The starting design was a 93-residue helical minibinder aimed at a putative ribonucleotide reductase, and it had no reliably predicted position on that target. All structures and effects described here were predicted by computer, and none was tested in the laboratory.

Target sequence: MKVIYDSKTGNVERFVKKLPFPCFSVKEVDRLDEPFILITFTTGMGQCPDTSLNFLEVNGEHLKGVISSGNRVWGRMFGAAADIISAEYNAPVLYKFELSGDSHDVDMVIKEVNNIVKMG

Starting binder: GPLTPKEARDVMLEYGRVVKEDAEYVSKNQDEIVARMARYMSPDDASAVLEFGIHLATRDPEKDVRDVMEDFDEGQLKEIVEFIKIAIRILNQ

A model of the two together, with the target as the first chain:
């Protein structure tokens, strides 16, 4: 199971550096013919970044789950990028975390990734 | 001219103060306020801008503004500032 991430301001990049497994940026991968989880961010007031949408346009058939960073200041739009992607690609929303996340968020994401790998 | 960082920050902090001044009215009339704002922006944008104002009025506005300033590019900041000016005008009648 590959873990792919997208980051603009460094929040997701800082989060994935805390994970005990390798994660690859959407900027480093053109085509991926194997199952993956996407960790992305929510942009603006609740939109999905174009870089994630462009990656998924090519690779979305292999998407097994989505995680998004967000800001709770936007209320119901918190982490809305994950909801948009989930609806479009029929992949579950695995987790949402605020900004660069804390140690609890790291533990939860490790658990979700392990659960997906176990199901494989 | 281009939006300055000081200008964007000042508008966002003003918005928090305006919402705080009218907190009871805002709390009781959120749907109506969103509907009035939706004449000028999408309903989702209107809802998000109002939620932002409520959080600026009730949380840590210095932190929330800083997070938005760090997260948004110049185009996004210009857009939200324009939406906030509309919201302030609606609340001031």
């Amino acid at each position: 199971m590959k873990v792919i991430y997208d980051s603009k301001t460094g929040n997701v990049e800082r989060f994935v550096k805390k994970l005990p497994f390798p994660c690859f940026s959407v900027k480093e991968v053109d085509r991926l013919d194997e199952p993956f989880i996407l960790i992305t961010f929510t942009t603006g007031m609740g939109q999905c970044p174009d870089t994630s949408l462009n990656f998924l346009e090519v690779n979305g058939e292999h998407l097994k789950g989505v995680i998004s960073s967000g800001n709770r200041v936007w209320g119901r739009m918190f982490g809305a990028a994950a909801d948009i992607i989930s609806a479009e690609y029929n992949a579950p929303v695995l987790y949402k975390f605020e900004l660069s996340g804390d140690s609890h968020d790291v533990d939860m994401v490790i658990k979700e990734v392990n659960n997906i790998v176990k199901m494989g | 001219g281009p939006l300055t960082p000081k200008e964007a920050r000042d508008v966002m902090l003003e918005y928090g103060r305006v919402v705080k001044e009218d907190a009871e009215y805002v709390s009781k009339n959120q749907d109506e306020i969103v509907a009035r704002m939706a004449r000028y922006m999408s309903p989702d944008d209107a809802s998000a801008v109002l939620e932002f104002g409520i959080h600026l009025a009730t949380r840590d506005p210095e932190k929330d503004v800083r997070d938005v300033m760090e997260d948004f590019d110049e185009g996004q900041l210009k857009e939200i500032v324009e939406f906030i000016k509309i919201a302030i005008r609606i609340l001031n009648q």

## Candidate 1: H55F

H55F replaced a polar ring in the binder's second helix with a hydrophobic one. The histidine had no assignable partners. The substitution was predicted to diminish binding, and the binder's placement remained too uncertain to show why.

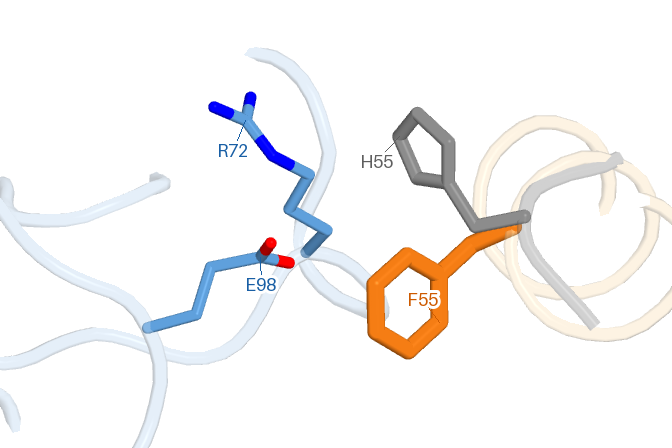
H55F near target R72 and E98, with the old binder laid onto the new pose, the old side chain gray, the new one orange and target residues blue. Each close-up shows one of several predicted models, with close polar atoms joined by dashes; the text goes by what most predictions agree on, which may be fewer bonds.

## Candidate 2: F52D

In the same helix, F52D exchanged an aromatic ring, also without defined contacts, for a short acid. This was predicted to diminish binding relative to the start. Losing hydrophobic surface may have mattered, but no dependable pose supported that inference.

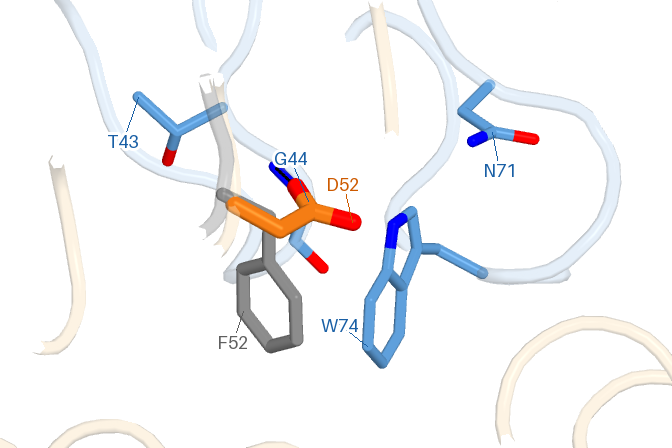
F52D near target T43, G44, N71 and W74, with the old binder laid onto the new pose.

## Candidate 3: A48F

A48F put a bulky ring in place of a helix 2 alanine whose partners were unknown. The added bulk was predicted to diminish binding. The complex stayed poorly defined, leaving the cause open.

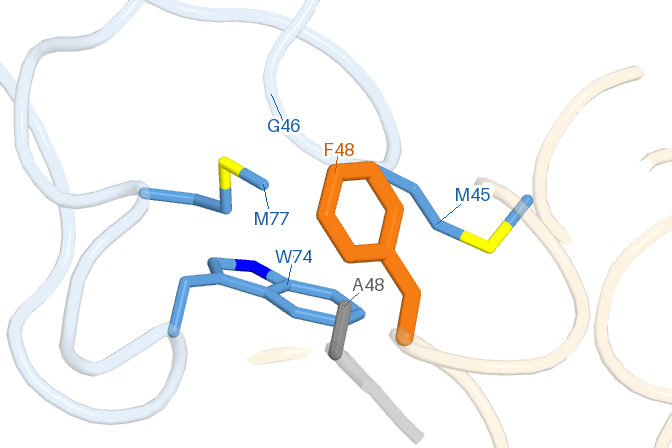
A48F with target M45, G46, W74 and M77.

## Candidate 4: E70Y

In helix 3, E70Y traded an acid with no established contacts for a neutral aromatic residue. It was predicted to diminish binding, again without a trustworthy structure to explain the loss.

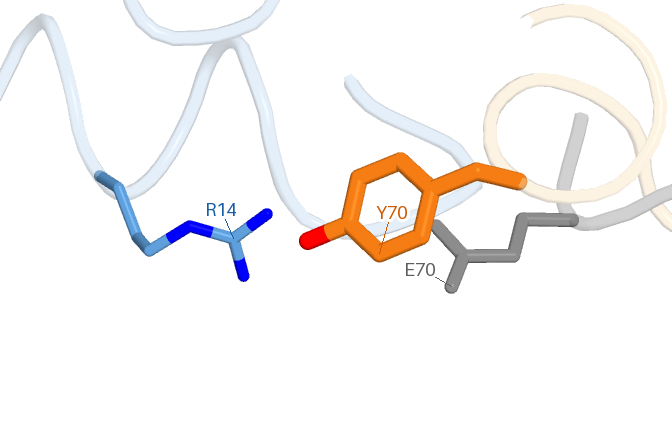
E70Y with target R14.

## Candidate 5: D44S

D44S removed a negative charge from helix 2, where the aspartate's contacts were unresolved. Serine was predicted to diminish binding. It gained no identifiable partners, and the start remained the best design so far.

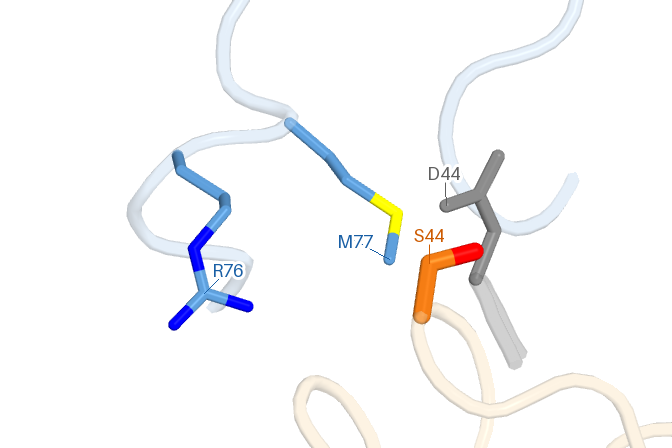
D44S with target R76 and M77.

## Candidate 6: F72M

F72M changed the loop between binder helices 3 and 4, where the phenylalanine had no defined contacts. The substitution was predicted to boost binding greatly and was carried forward.

The binder now took a clear position, with M72 resting against target G44 and W74. Glycine leaves its backbone exposed, while tryptophan presents a broad ring. Flexible methionine probably fitted this uneven surface better than rigid phenylalanine could.

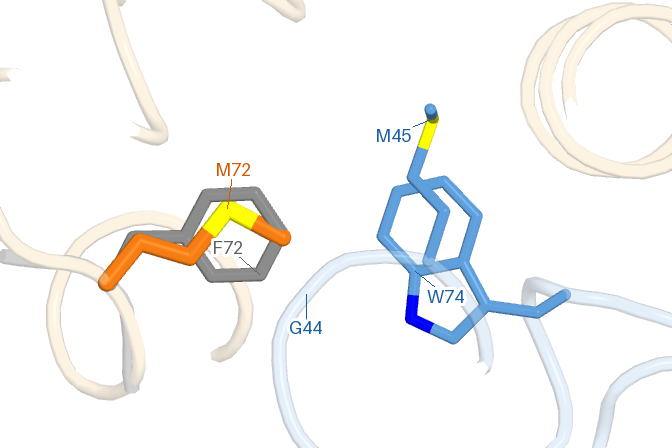
F72M with target G44, M45 and W74.

## Candidate 7: D45W, S47Q and A48W

D45W, S47Q and A48W enlarged three helix 2 side chains. Binder D45 had lain against target M45, S47 had hydrogen-bonded to target R76, and A48 had touched target M77. Together the substitutions were predicted to diminish binding sharply relative to candidate 6. The defined pose disappeared, perhaps through crowding, though no single substitution could be blamed.

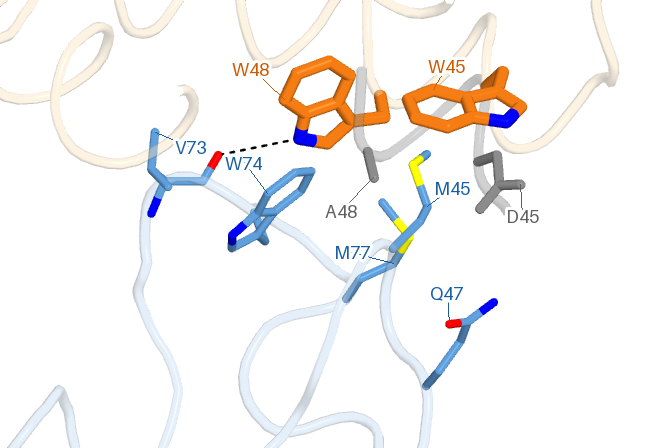
A48W and D45W with target M45, Q47, V73, W74 and M77.

## Candidate 8: D71E

D71E lengthened a helix 3 acid that had only grazed target T9, N11 and T42. Predicted to boost binding, it joined F72M in the best design so far. E71 formed a hydrogen bond to target N71, suggesting that the extra methylene brought the same charged group within reach of a polar partner.

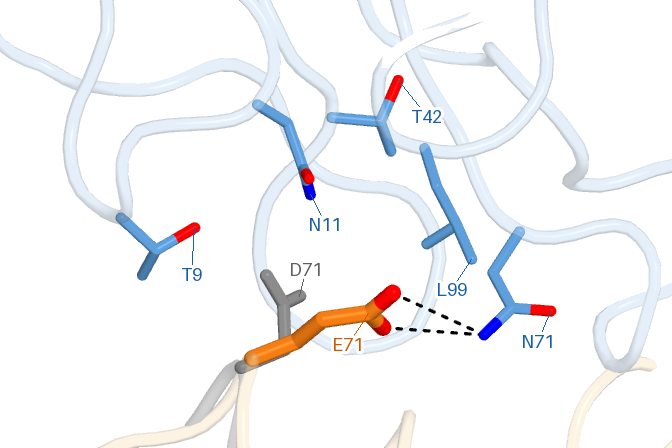
D71E with target T9, N11, T42, N71 and L99.

## Candidate 9: Q76Y

Q76Y replaced a helix 4 glutamine that had hydrogen-bonded to target T43. Tyrosine was predicted to diminish binding substantially. It lay against target T43 and G44 without that bond, so ring packing was apparently a poor substitute for a well-placed amide.

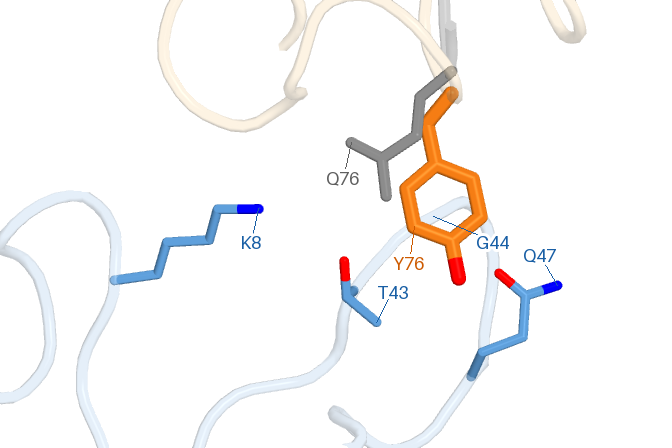
Q76Y with target K8, T43, G44 and Q47.

## Candidate 10: D22N, E51S and D64I

D22N, E51S and D64I altered helices 1, 2 and 3, respectively. Binder D22 had made no consistent target contact, E51 had leaned on target W74 and G75, and D64 had touched target V73. The combination was predicted to boost binding over candidate 8, and all three substitutions were kept.

S51 hydrogen-bonded to the backbone of target V73 and G75 while still touching W74. I64 offered target V73 a hydrophobic neighbor, and N22 still lacked a steady partner. Binder H55 lost its hydrogen bond to the V73 backbone. The gains plausibly outweighed that loss, but this comparison could not divide the credit.

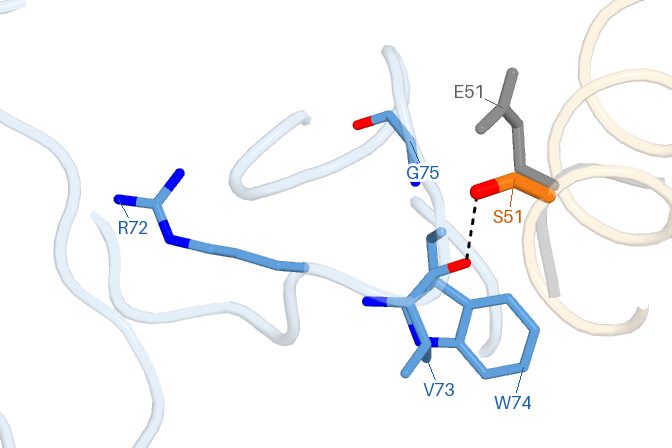
E51S with target R72, V73, W74 and G75.

## Candidate 11: D67E

D67E extended a helix 3 acid that had lightly brushed target N71 and L99. The extension was predicted to diminish binding severely, and the binder could no longer be placed reliably. Such faint contacts did not explain so large a loss. The same exchange had helped at binder position 71, so even a conservative substitution depended on its surroundings.

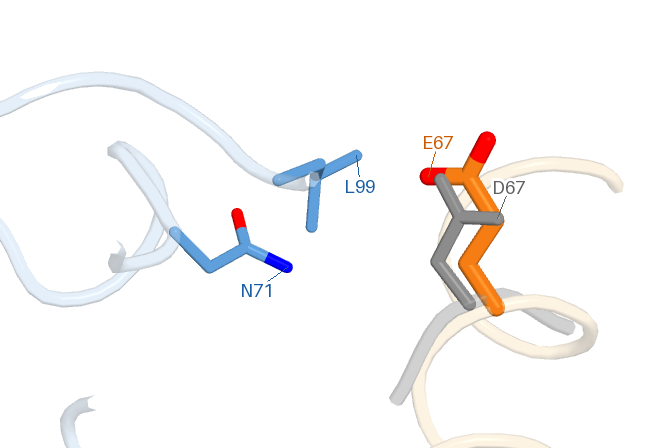
D67E near target N71 and L99, with the variant laid onto the earlier pose.

## Candidate 12: S51E

S51E restored glutamate where serine had bonded to the backbone of target V73 and G75 and touched W74. This reversal was predicted to diminish binding greatly, and no clear pose remained.

Because N22 and I64 were retained, the comparison isolated the value of S51 in this design. Its short hydroxyl side chain probably suited the nearby backbone. Glutamate had allowed a defined pose in candidate 8, however, so its cost seemed to depend on the other substitutions.

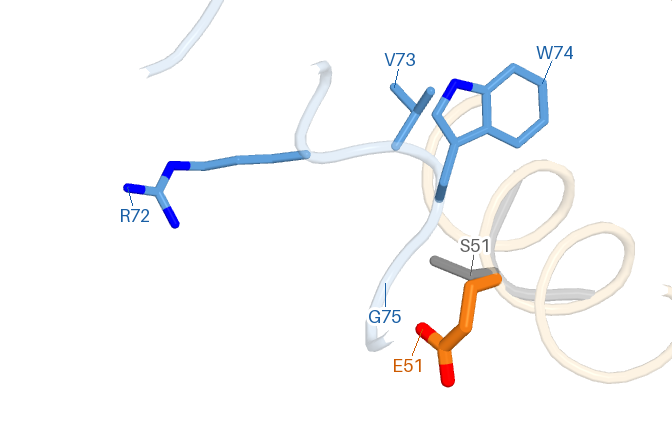
S51E near target R72, V73, W74 and G75, with the variant laid onto the earlier pose.

## Candidate 13: F52I

F52I removed a ring that had nestled against target V73 and W74, at a position also joined to V73 by a hydrogen bond between backbones. The smaller residue was predicted to diminish binding sharply.

I52 kept the backbone bond and the W74 contact but lost the packing against V73. Elsewhere, binder V49 parted from target M45, and binder D73 lost its salt bridge with target K8. The ring may therefore have helped seat the whole binder, consistent with the earlier result for F52D.

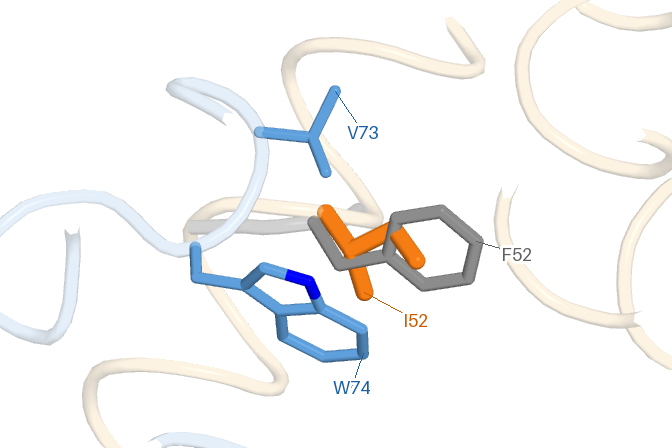
F52I with target V73 and W74.

## Candidate 14: D44N, A48T and I80E

This candidate combined D44N and A48T in helix 2 with I80E in helix 4. Binder D44 had formed a salt bridge with target R76 and touched M77. A48 had sat against target W74 and M77, and I80 against target M45 and W74.

The set was predicted to diminish binding severely, leaving the binder's position uncertain. A neutralized salt bridge, a crowded alanine site or a charge on a hydrophobic patch could each have contributed.

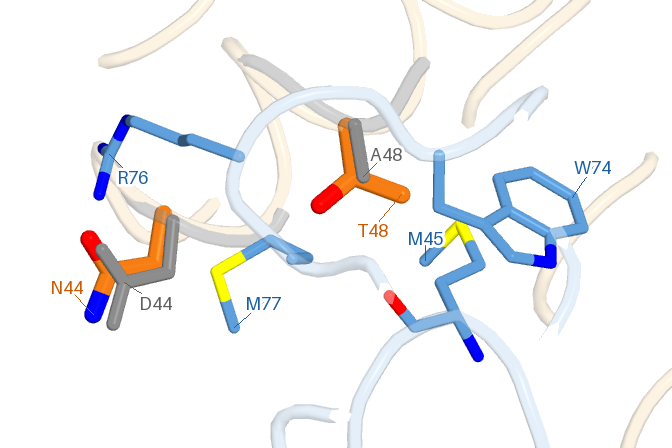
A48T and D44N near target M45, W74, R76 and M77, with the variant laid onto the earlier pose.

## Candidate 15: S51N

S51N put an amide where serine had hydrogen-bonded to the backbone of target V73 and G75. Asparagine was predicted to diminish binding greatly, and the complex lost its defined arrangement. Taken with S51E, this suggested that polarity alone was insufficient and that serine's size and geometry mattered.

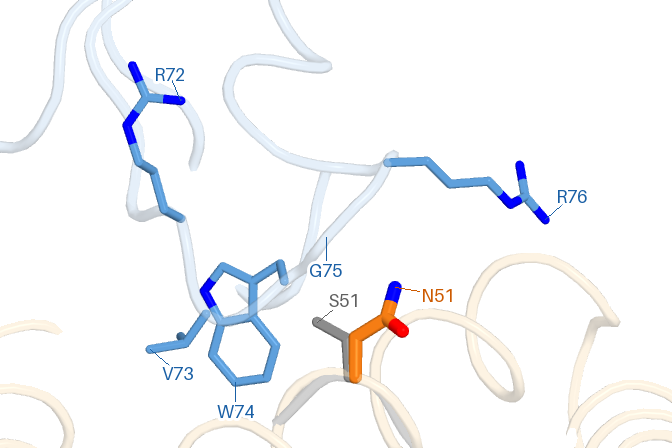
S51N near target V73, W74, G75 and R76, with the variant laid onto the earlier pose.

## Candidate 16: M72I

M72I replaced the loop methionine that had rested on target G44 and W74. The substitution was predicted to diminish binding substantially, and no dependable pose survived. Isoleucine branches close to the backbone and phenylalanine carries a rigid ring, so both results pointed to a preference for a flexible, unbranched chain.

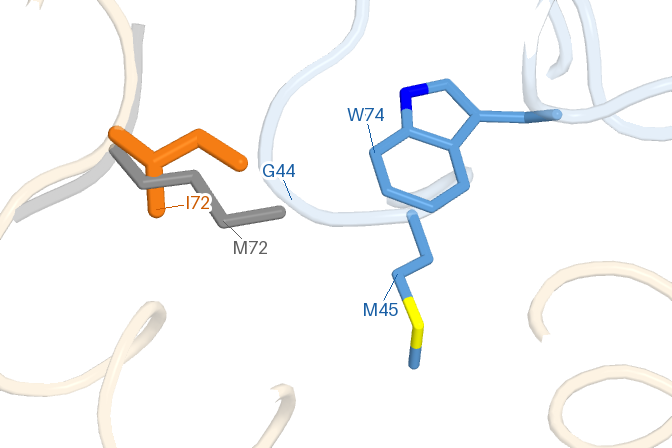
M72I near target G44, M45 and W74, with the variant laid onto the earlier pose.

## What this target wants

Candidate 10 was the best design overall, carrying D22N, E51S, D64I, D71E and F72M. It had a confidently modelled interface and was predicted to bind far better than the start.

Final binder: GPLTPKEARDVMLEYGRVVKENAEYVSKNQDEIVARMARYMSPDDASAVLSFGIHLATRDPEKIVRDVMEEMDEGQLKEIVEFIKIAIRILNQ

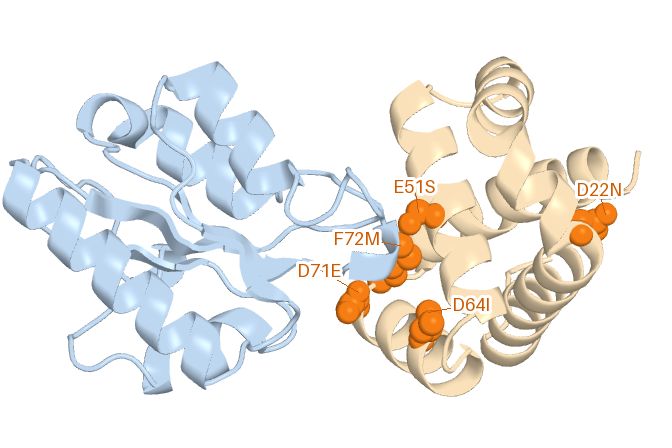
The final complex, with the target pale blue, the binder pale orange and side chains that differ from the start as orange spheres.

The predictions favored close hydrophobic packing around target W74 and its neighbors G44, M45, V73 and M77. The clearest preferences were for flexible methionine at binder position 72 and an aromatic ring at 52. Binder A48, V49, I64, V68, I80 and F83 extended this surface, though their individual contributions were less certain.

Around that core, the predictions favored polar side chains of suitable reach: a small serine at 51 for the target backbone, glutamate at 71 for target N71, and glutamine at 76 for target T43. Binder D44 and S47 engaged target R76, while binder D73 paired with target K8.

The predictions disfavored larger residues at 51, branching or a ring at 72, loss of the ring at 52, tyrosine at 76 and a longer acid at 67. More tentatively, they also argued against bulk around 48, removing the charge at 44 and adding one at 80.